# Substitutions in an antibody Fv against NapD

The target was the chaperone NapD from Aggregatibacter actinomycetemcomitans.

Target sequence: MNKTDILTMEDAKDWHIVGLVVQGKPQKIPVIRTALLAIPHTEIPTFDENIGKIVAVMQSHDPHVLLKNMESVKEIDGVITVSLIYHQQDEQPE

Starting Fv, with heavy (H:) and light (L:) chains each numbered sequentially: VH: QVQLVQSGAEVKKPGASVKVSCKASGYGFHNYPIHWVRQAPGQGLEWMGYIFPLLGETKYNEKFKGKATMTSDTSASTAYMELSSLRSDDTAVYYCARVGYTSVALAYWGQGTTVTVSS VL: DIVMTQSPSTLSASVGDRVTITCKASQSIQKFLAWYQQKPGKAPKLLISDATKLQSGVPSRFSGSGSGTEFTLTISSLQPDDFATYFCQQDYTSLFTFGQGTKLEIK

All structures were computed rather than measured, so every binding effect drawn from them is a prediction.

## 1. H:p.Pro33Val/H:p.Leu55Asp/H:p.Ser103Val/H:p.Val104Trp

This variant gave a large predicted loss against the starting design. H:Pro33 had rested on NapD Pro45, and H:Val104 on NapD Ile44 and Phe47, while the other two positions made only marginal contact. The variant could not be placed reliably on the target. Tryptophan may have been too bulky, but no single substitution could be blamed.

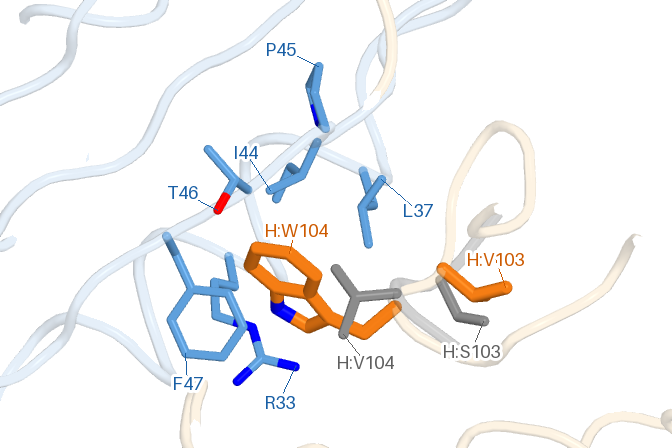
H:p.Val104Trp/H:p.Ser103Val overlaid on the earlier pose near NapD Leu37, Ile44 and Phe47, with old side chains gray, new ones orange and target residues blue. Here and below, any dashes link polar atoms that lie close in one sampled model; a bond that most other predictions lack is treated as absent in the text.

## 2. H:p.His30Tyr

Predicted binding was essentially unchanged. In CDR-H1, histidine had grazed NapD Gln88 and tyrosine found no lasting partner, so little seemed at stake. The starting design was kept.

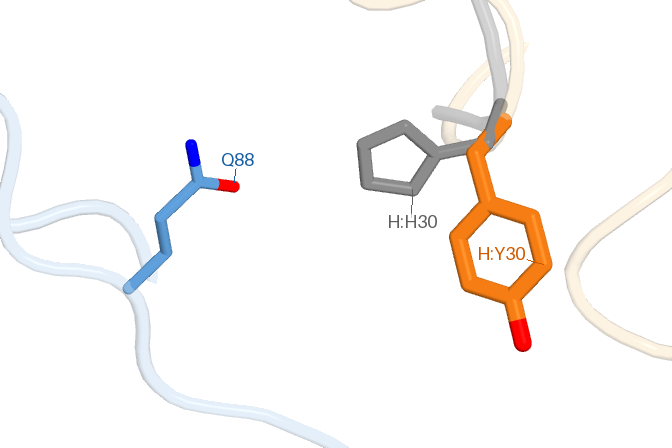
H:p.His30Tyr beside NapD Gln88.

## 3. H:p.Glu57Gln

This substitution was predicted to impair binding. The CDR-H2 glutamate had formed a salt bridge with NapD Lys53, which glutamine only brushed. The two side chains are similar in size, so the missing charge was the likely cost in this background.

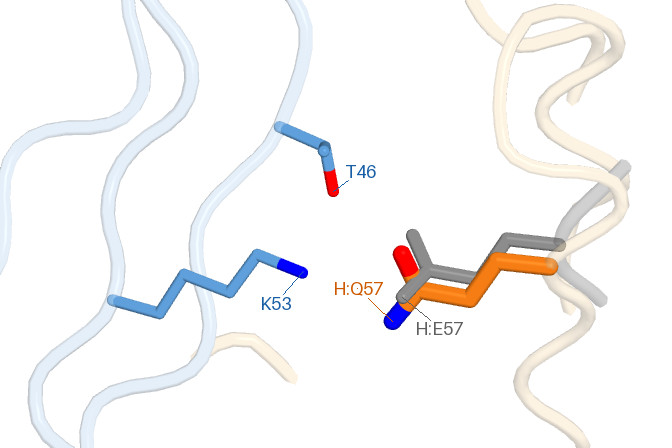
H:p.Glu57Gln with NapD Thr46 and Lys53.

## 4. H:p.Gly28Asp

By the model, this variant was about as likely to bind as the start, and it was not kept. Aspartate added a hydrogen bond from CDR-H1 to NapD Gln88, where glycine had made no stable contact. The bond may only have repaid the cost of displacing water.

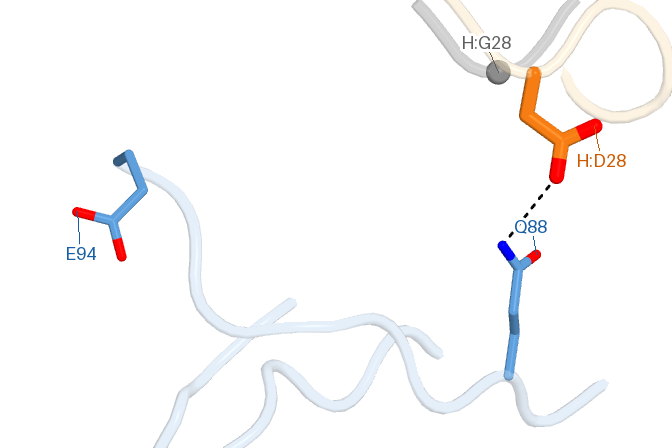
H:p.Gly28Asp with NapD Gln88 and Glu94.

## 5. H:p.Val99Asn

The result was a predicted loss. Both side chains at this CDR-H3 position lightly touched NapD Ile44 and Pro45, so the contacts did not explain it. A polar amide may have been poorly suited to those nonpolar neighbors.

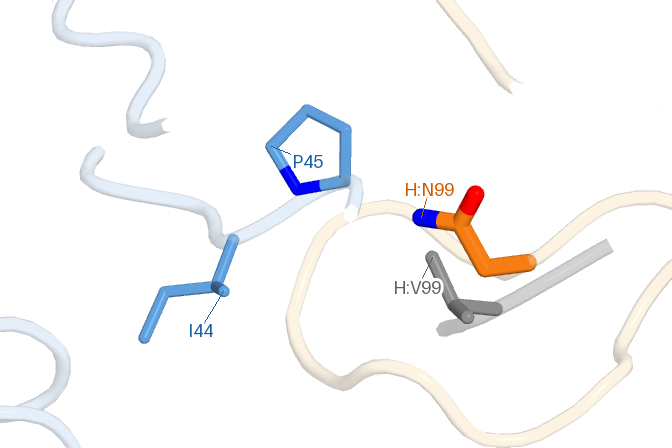
H:p.Val99Asn beside NapD Ile44 and Pro45.

## 6. H:p.Leu55Thr/H:p.Val104Leu/L:p.Phe32Ser/L:p.Asp91Ile

The model made this variant far less likely to bind. L:Phe32 had packed against NapD Pro30 and Arg33, and L:Asp91 had held that arginine through a salt bridge and a backbone hydrogen bond. Removing both the ring and the charge plausibly loosened the hold on this helix. With no dependable bound structure, however, the individual effects remained unknown.

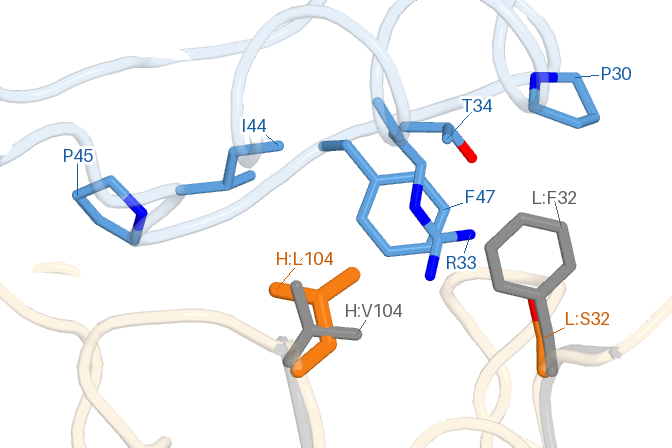
H:p.Val104Leu/L:p.Phe32Ser overlaid on the earlier pose near NapD Pro30, Arg33, Ile44 and Phe47.

## 7. H:p.Tyr32Phe/H:p.Leu55Tyr/H:p.Tyr101Asn/L:p.Phe96Tyr

These substitutions were predicted to impair binding severely. H:Tyr32 had hydrogen-bonded to NapD Glu43, and H:Tyr101 had lain against the same residue. Phenylalanine lacks the hydroxyl and asparagine the ring, while the other two substitutions enlarged side chains that had scarcely reached the target. Any of these could have contributed, and no trustworthy complex emerged to distinguish them.

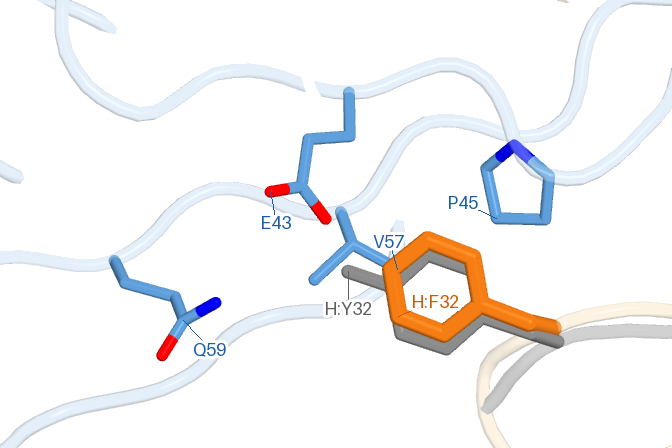
H:p.Tyr32Phe overlaid on the earlier pose near NapD Glu43 and Pro45.

## 8. L:p.Thr93Lys

The predicted effect was neutral, leaving the start as the best design so far. Like threonine, lysine in CDR-L3 packed against NapD Glu49. Placing opposite charges together did not produce a salt bridge.

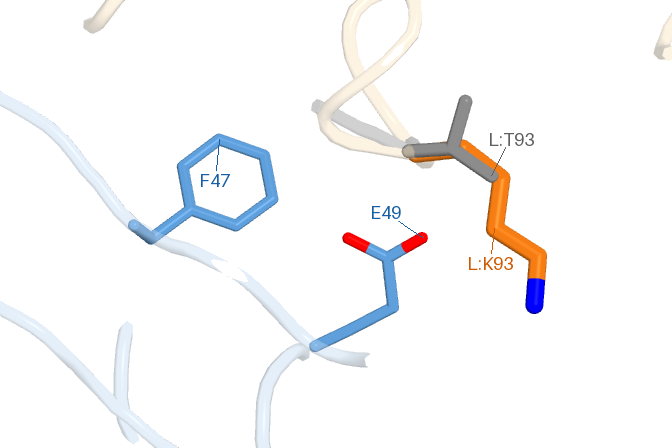
L:p.Thr93Lys with NapD Phe47 and Glu49.

## 9. H:p.Thr102Arg

This substitution brought a predicted gain, and the variant became the best design so far. Threonine in CDR-H3 had only grazed NapD Leu37. Arginine hydrogen-bonded to the backbone of NapD Leu37 and Ile39, and the position gained a backbone hydrogen bond with NapD Glu43. Its long reach and hydrogen-bond donors probably suited the carbonyls exposed where the target's helix gives way to a loop.

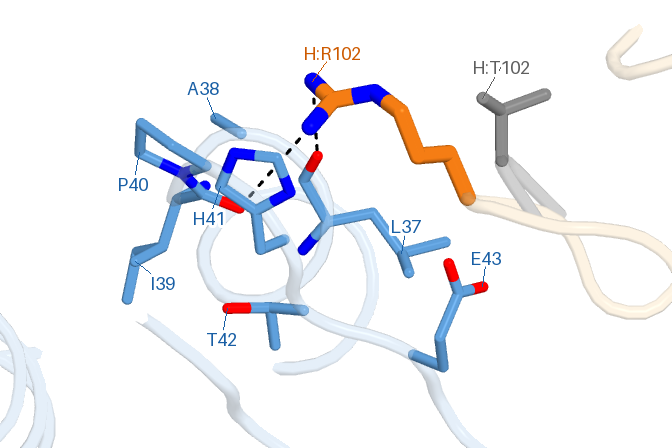
H:p.Thr102Arg with NapD Leu37, Ile39 and Glu43.

## 10. H:p.Arg102Ser

Serine was less likely to bind than arginine, by the model. The position lost its hydrogen bonds and kept only a faint contact with NapD Leu37, presumably because serine was too short. Elsewhere, H:Tyr50 traded packing against NapD Thr46 for a hydrogen bond.

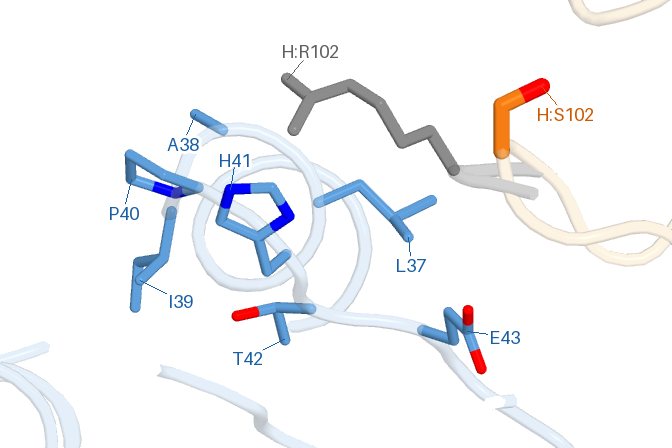
H:p.Arg102Ser beside the NapD segment from Leu37 to Glu43.

## 11. H:p.Arg102Phe

A large predicted loss followed, and H:Arg102 was retained. Phenylalanine made none of arginine's hydrogen bonds and merely brushed NapD Leu37, although H:Tyr50 again bonded to NapD Thr46. Bulk alone was apparently insufficient, and a rigid nonpolar ring may have been a poor neighbor for exposed backbone.

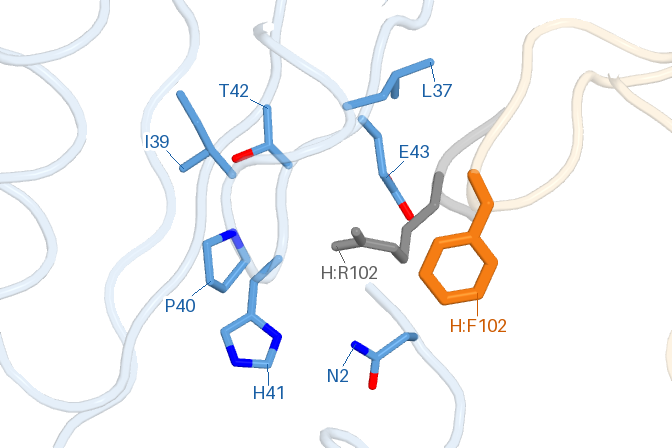
H:p.Arg102Phe with NapD Leu37, Ile39 and Glu43.

## 12. H:p.Asn31Leu/H:p.Arg102Thr/H:p.Val104Tyr/L:p.Gln30Leu

This combination was predicted to impair binding. H:Leu31 kept the packing against NapD Tyr86 but lost the hydrogen bond, while H:His30 gained one to that tyrosine. H:Tyr104 engaged NapD Thr46 and Phe47 instead of Ile44 and Phe47, and L:Leu30 stayed peripheral. Reverting to H:Thr102 removed the bonds gained in variant 9, a likely cost that could have masked the other effects.

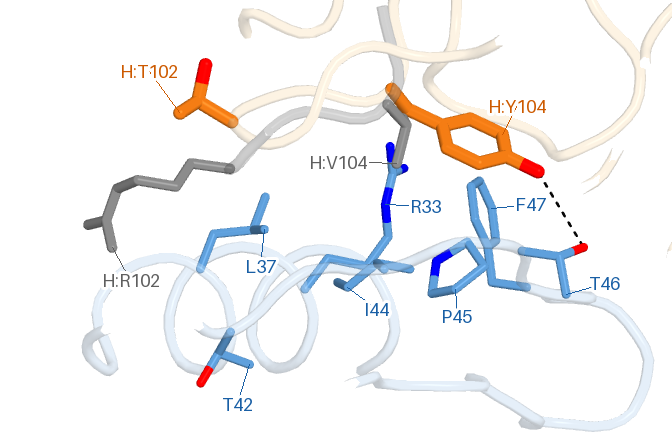
H:p.Val104Tyr/H:p.Arg102Thr with NapD Leu37, Ile44, Thr46 and Phe47.

## 13. H:p.Asn31Phe/H:p.Arg102Gly/L:p.Asp91Thr/L:p.Thr93Leu

The outcome was a predicted loss against variant 9. H:Gly102 gave up arginine's hydrogen bonds, and L:Thr91 kept the backbone bond with NapD Arg33 but not the salt bridge. H:Phe31 lay against NapD Tyr86 without hydrogen bonding, and L:Leu93 still met NapD Glu49. The lost polar interactions offered a plausible explanation, though packing also shifted elsewhere.

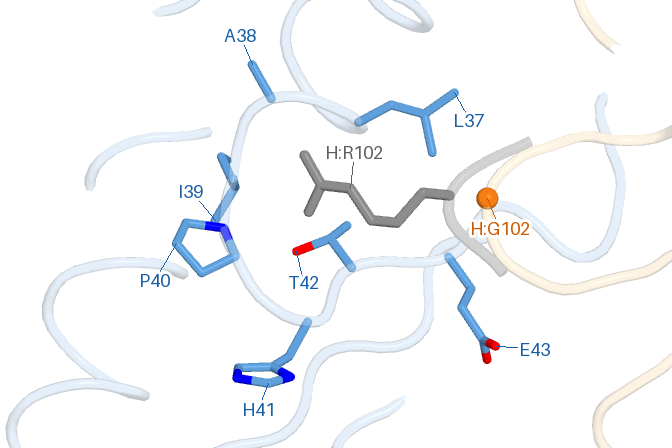
H:p.Arg102Gly beside NapD Leu37 through Glu43.

## 14. H:p.Val104Leu

Leucine was predicted to improve binding and was carried forward with H:Arg102. It preserved valine's packing against NapD Ile44 and Phe47 and also reached Arg33, suggesting that the extra carbon filled spare room. Elsewhere, H:His30, H:Asn31 and H:Leu55 gained contacts with NapD Tyr86, Val57 and Val55, respectively. The same substitution had been present in variant 6, where its companions had hidden any benefit.

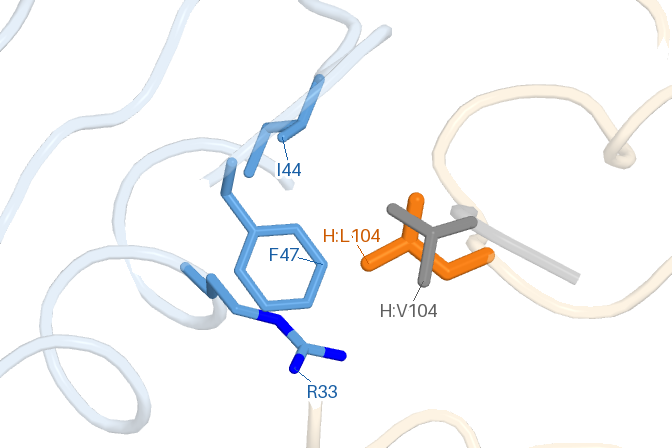
H:p.Val104Leu among NapD Arg33, Ile44 and Phe47.

## 15. H:p.Gly28Arg/H:p.His30Phe/H:p.Asn31Leu/H:p.Tyr101Arg

By the model, this variant was more likely to bind, and it became the best design so far. Where glycine had lacked a partner, H:Arg28 packed against NapD Ile17 and formed a salt bridge with Asp90. H:Phe30 replaced a hydrogen bond to NapD Tyr86 with packing, and H:Leu31 covered Tyr86 as well as Val57. H:Arg101 formed a salt bridge with NapD Glu43, which tyrosine had by then only grazed.

Nonpolar side chains thus met a hydrophobic strand surface, and positive charges met acidic residues. That pairing probably helped, but the gain belonged to the set as a whole.

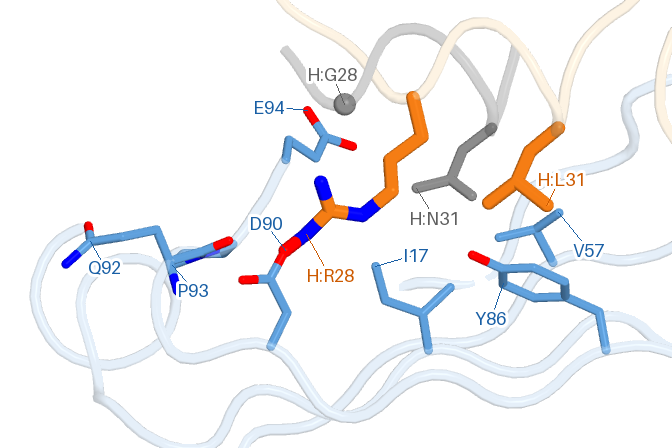
H:p.Asn31Leu/H:p.Gly28Arg with NapD Ile17, Val57, Tyr86 and Asp90.

## 16. H:p.Arg28Val/H:p.Glu57Asn/H:p.Arg102Met/L:p.Gln30Tyr

Predicted binding held roughly level, and the variant was not adopted. The salt bridges to NapD Asp90 and Lys53 disappeared, as did the hydrogen bond to the Leu37 backbone. L:Tyr30 packed against NapD Pro30 as glutamine had, and H:Pro33 gained contact with NapD Thr46. Given the earlier losses on replacing H:Glu57 or H:Arg102, the contacts did not explain this tolerance.

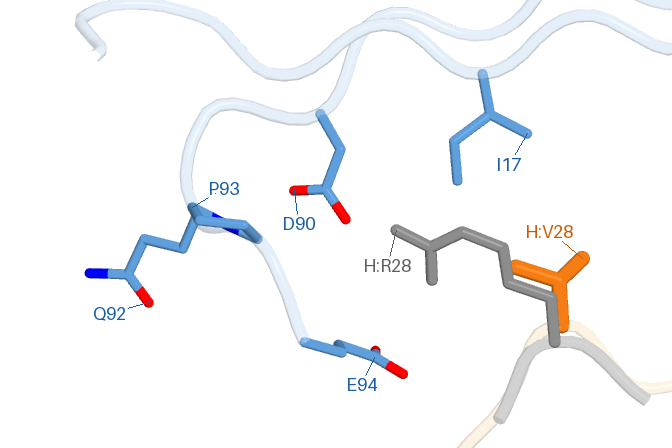
H:p.Arg28Val with NapD Ile17 and Asp90.

## 17. H:p.Arg101Thr

The model showed no clear change, so arginine stayed. Threonine still packed against NapD Glu43 but formed no salt bridge. That bridge seemed dispensable, perhaps because H:Tyr32 and H:Arg98 also engaged the glutamate.

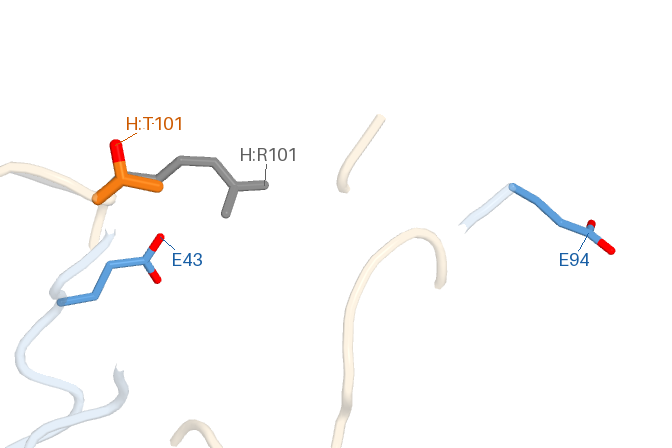
H:p.Arg101Thr with NapD Glu43 and Glu94.

## 18. H:p.Phe30Ile/H:p.Gly56Asp/H:p.Arg101Thr/H:p.Leu104Thr

This variant gave neither a clear predicted gain nor a loss and was not kept. H:Ile30 maintained packing against NapD Tyr86, H:Asp56 found no partner, and H:Thr101 again lacked the bridge to NapD Glu43. H:Thr104 still met NapD Ile44 and Phe47 and hydrogen-bonded to Arg33, which lost its salt bridge with L:Asp91. The preserved packing and new bond may have offset those losses.

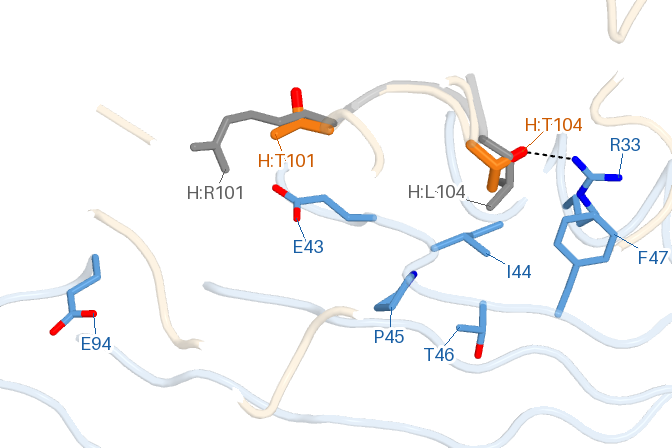
H:p.Leu104Thr/H:p.Arg101Thr with NapD Arg33, Glu43, Ile44 and Phe47.

## The final design and what NapD wants from a binder

Variant 15 was the overall best, with a large predicted gain over the start and a confidently modeled interface. It carried H:p.Gly28Arg/H:p.His30Phe/H:p.Asn31Leu/H:p.Tyr101Arg/H:p.Thr102Arg/H:p.Val104Leu.

Final sequence: VH: QVQLVQSGAEVKKPGASVKVSCKASGYRFFLYPIHWVRQAPGQGLEWMGYIFPLLGETKYNEKFKGKATMTSDTSASTAYMELSSLRSDDTAVYYCARVGRRSLALAYWGQGTTVTVSS VL: DIVMTQSPSTLSASVGDRVTITCKASQSIQKFLAWYQQKPGKAPKLLISDATKLQSGVPSRFSGSGSGTEFTLTISSLQPDDFATYFCQQDYTSLFTFGQGTKLEIK

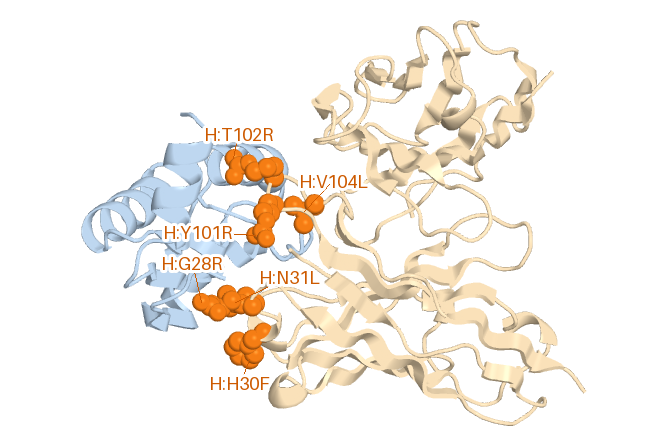
The final complex, with NapD pale blue, the Fv pale orange and side chains that differ from the start shown as orange spheres.

The predictions favored covering the NapD loop from Glu43 to Glu49 with aromatic and aliphatic side chains, supplied by H:Tyr32, H:Pro33, H:Phe52, H:Val99 and H:Leu104. The best-supported choices were a medium-sized aliphatic residue at H:104, against NapD Arg33, Ile44 and Phe47, and a long hydrogen-bond donor at H:102, reaching the backbone around NapD Leu37.

They also favored, as a group, nonpolar residues at H:30 and H:31 over NapD Tyr86 with arginines at H:28 and H:101, although neither arginine appeared essential. Keeping L:Phe32 and L:Asp91 around NapD Arg33, and an acid at H:57 opposite NapD Lys53, looked prudent.

The model disfavored asparagine at H:99, short or aromatic residues at H:102, and combinations that removed several established packing side chains. Replacing H:Glu57 and H:Arg102 was tolerated in one later combination, so even these preferences should be rechecked as the surrounding design changes.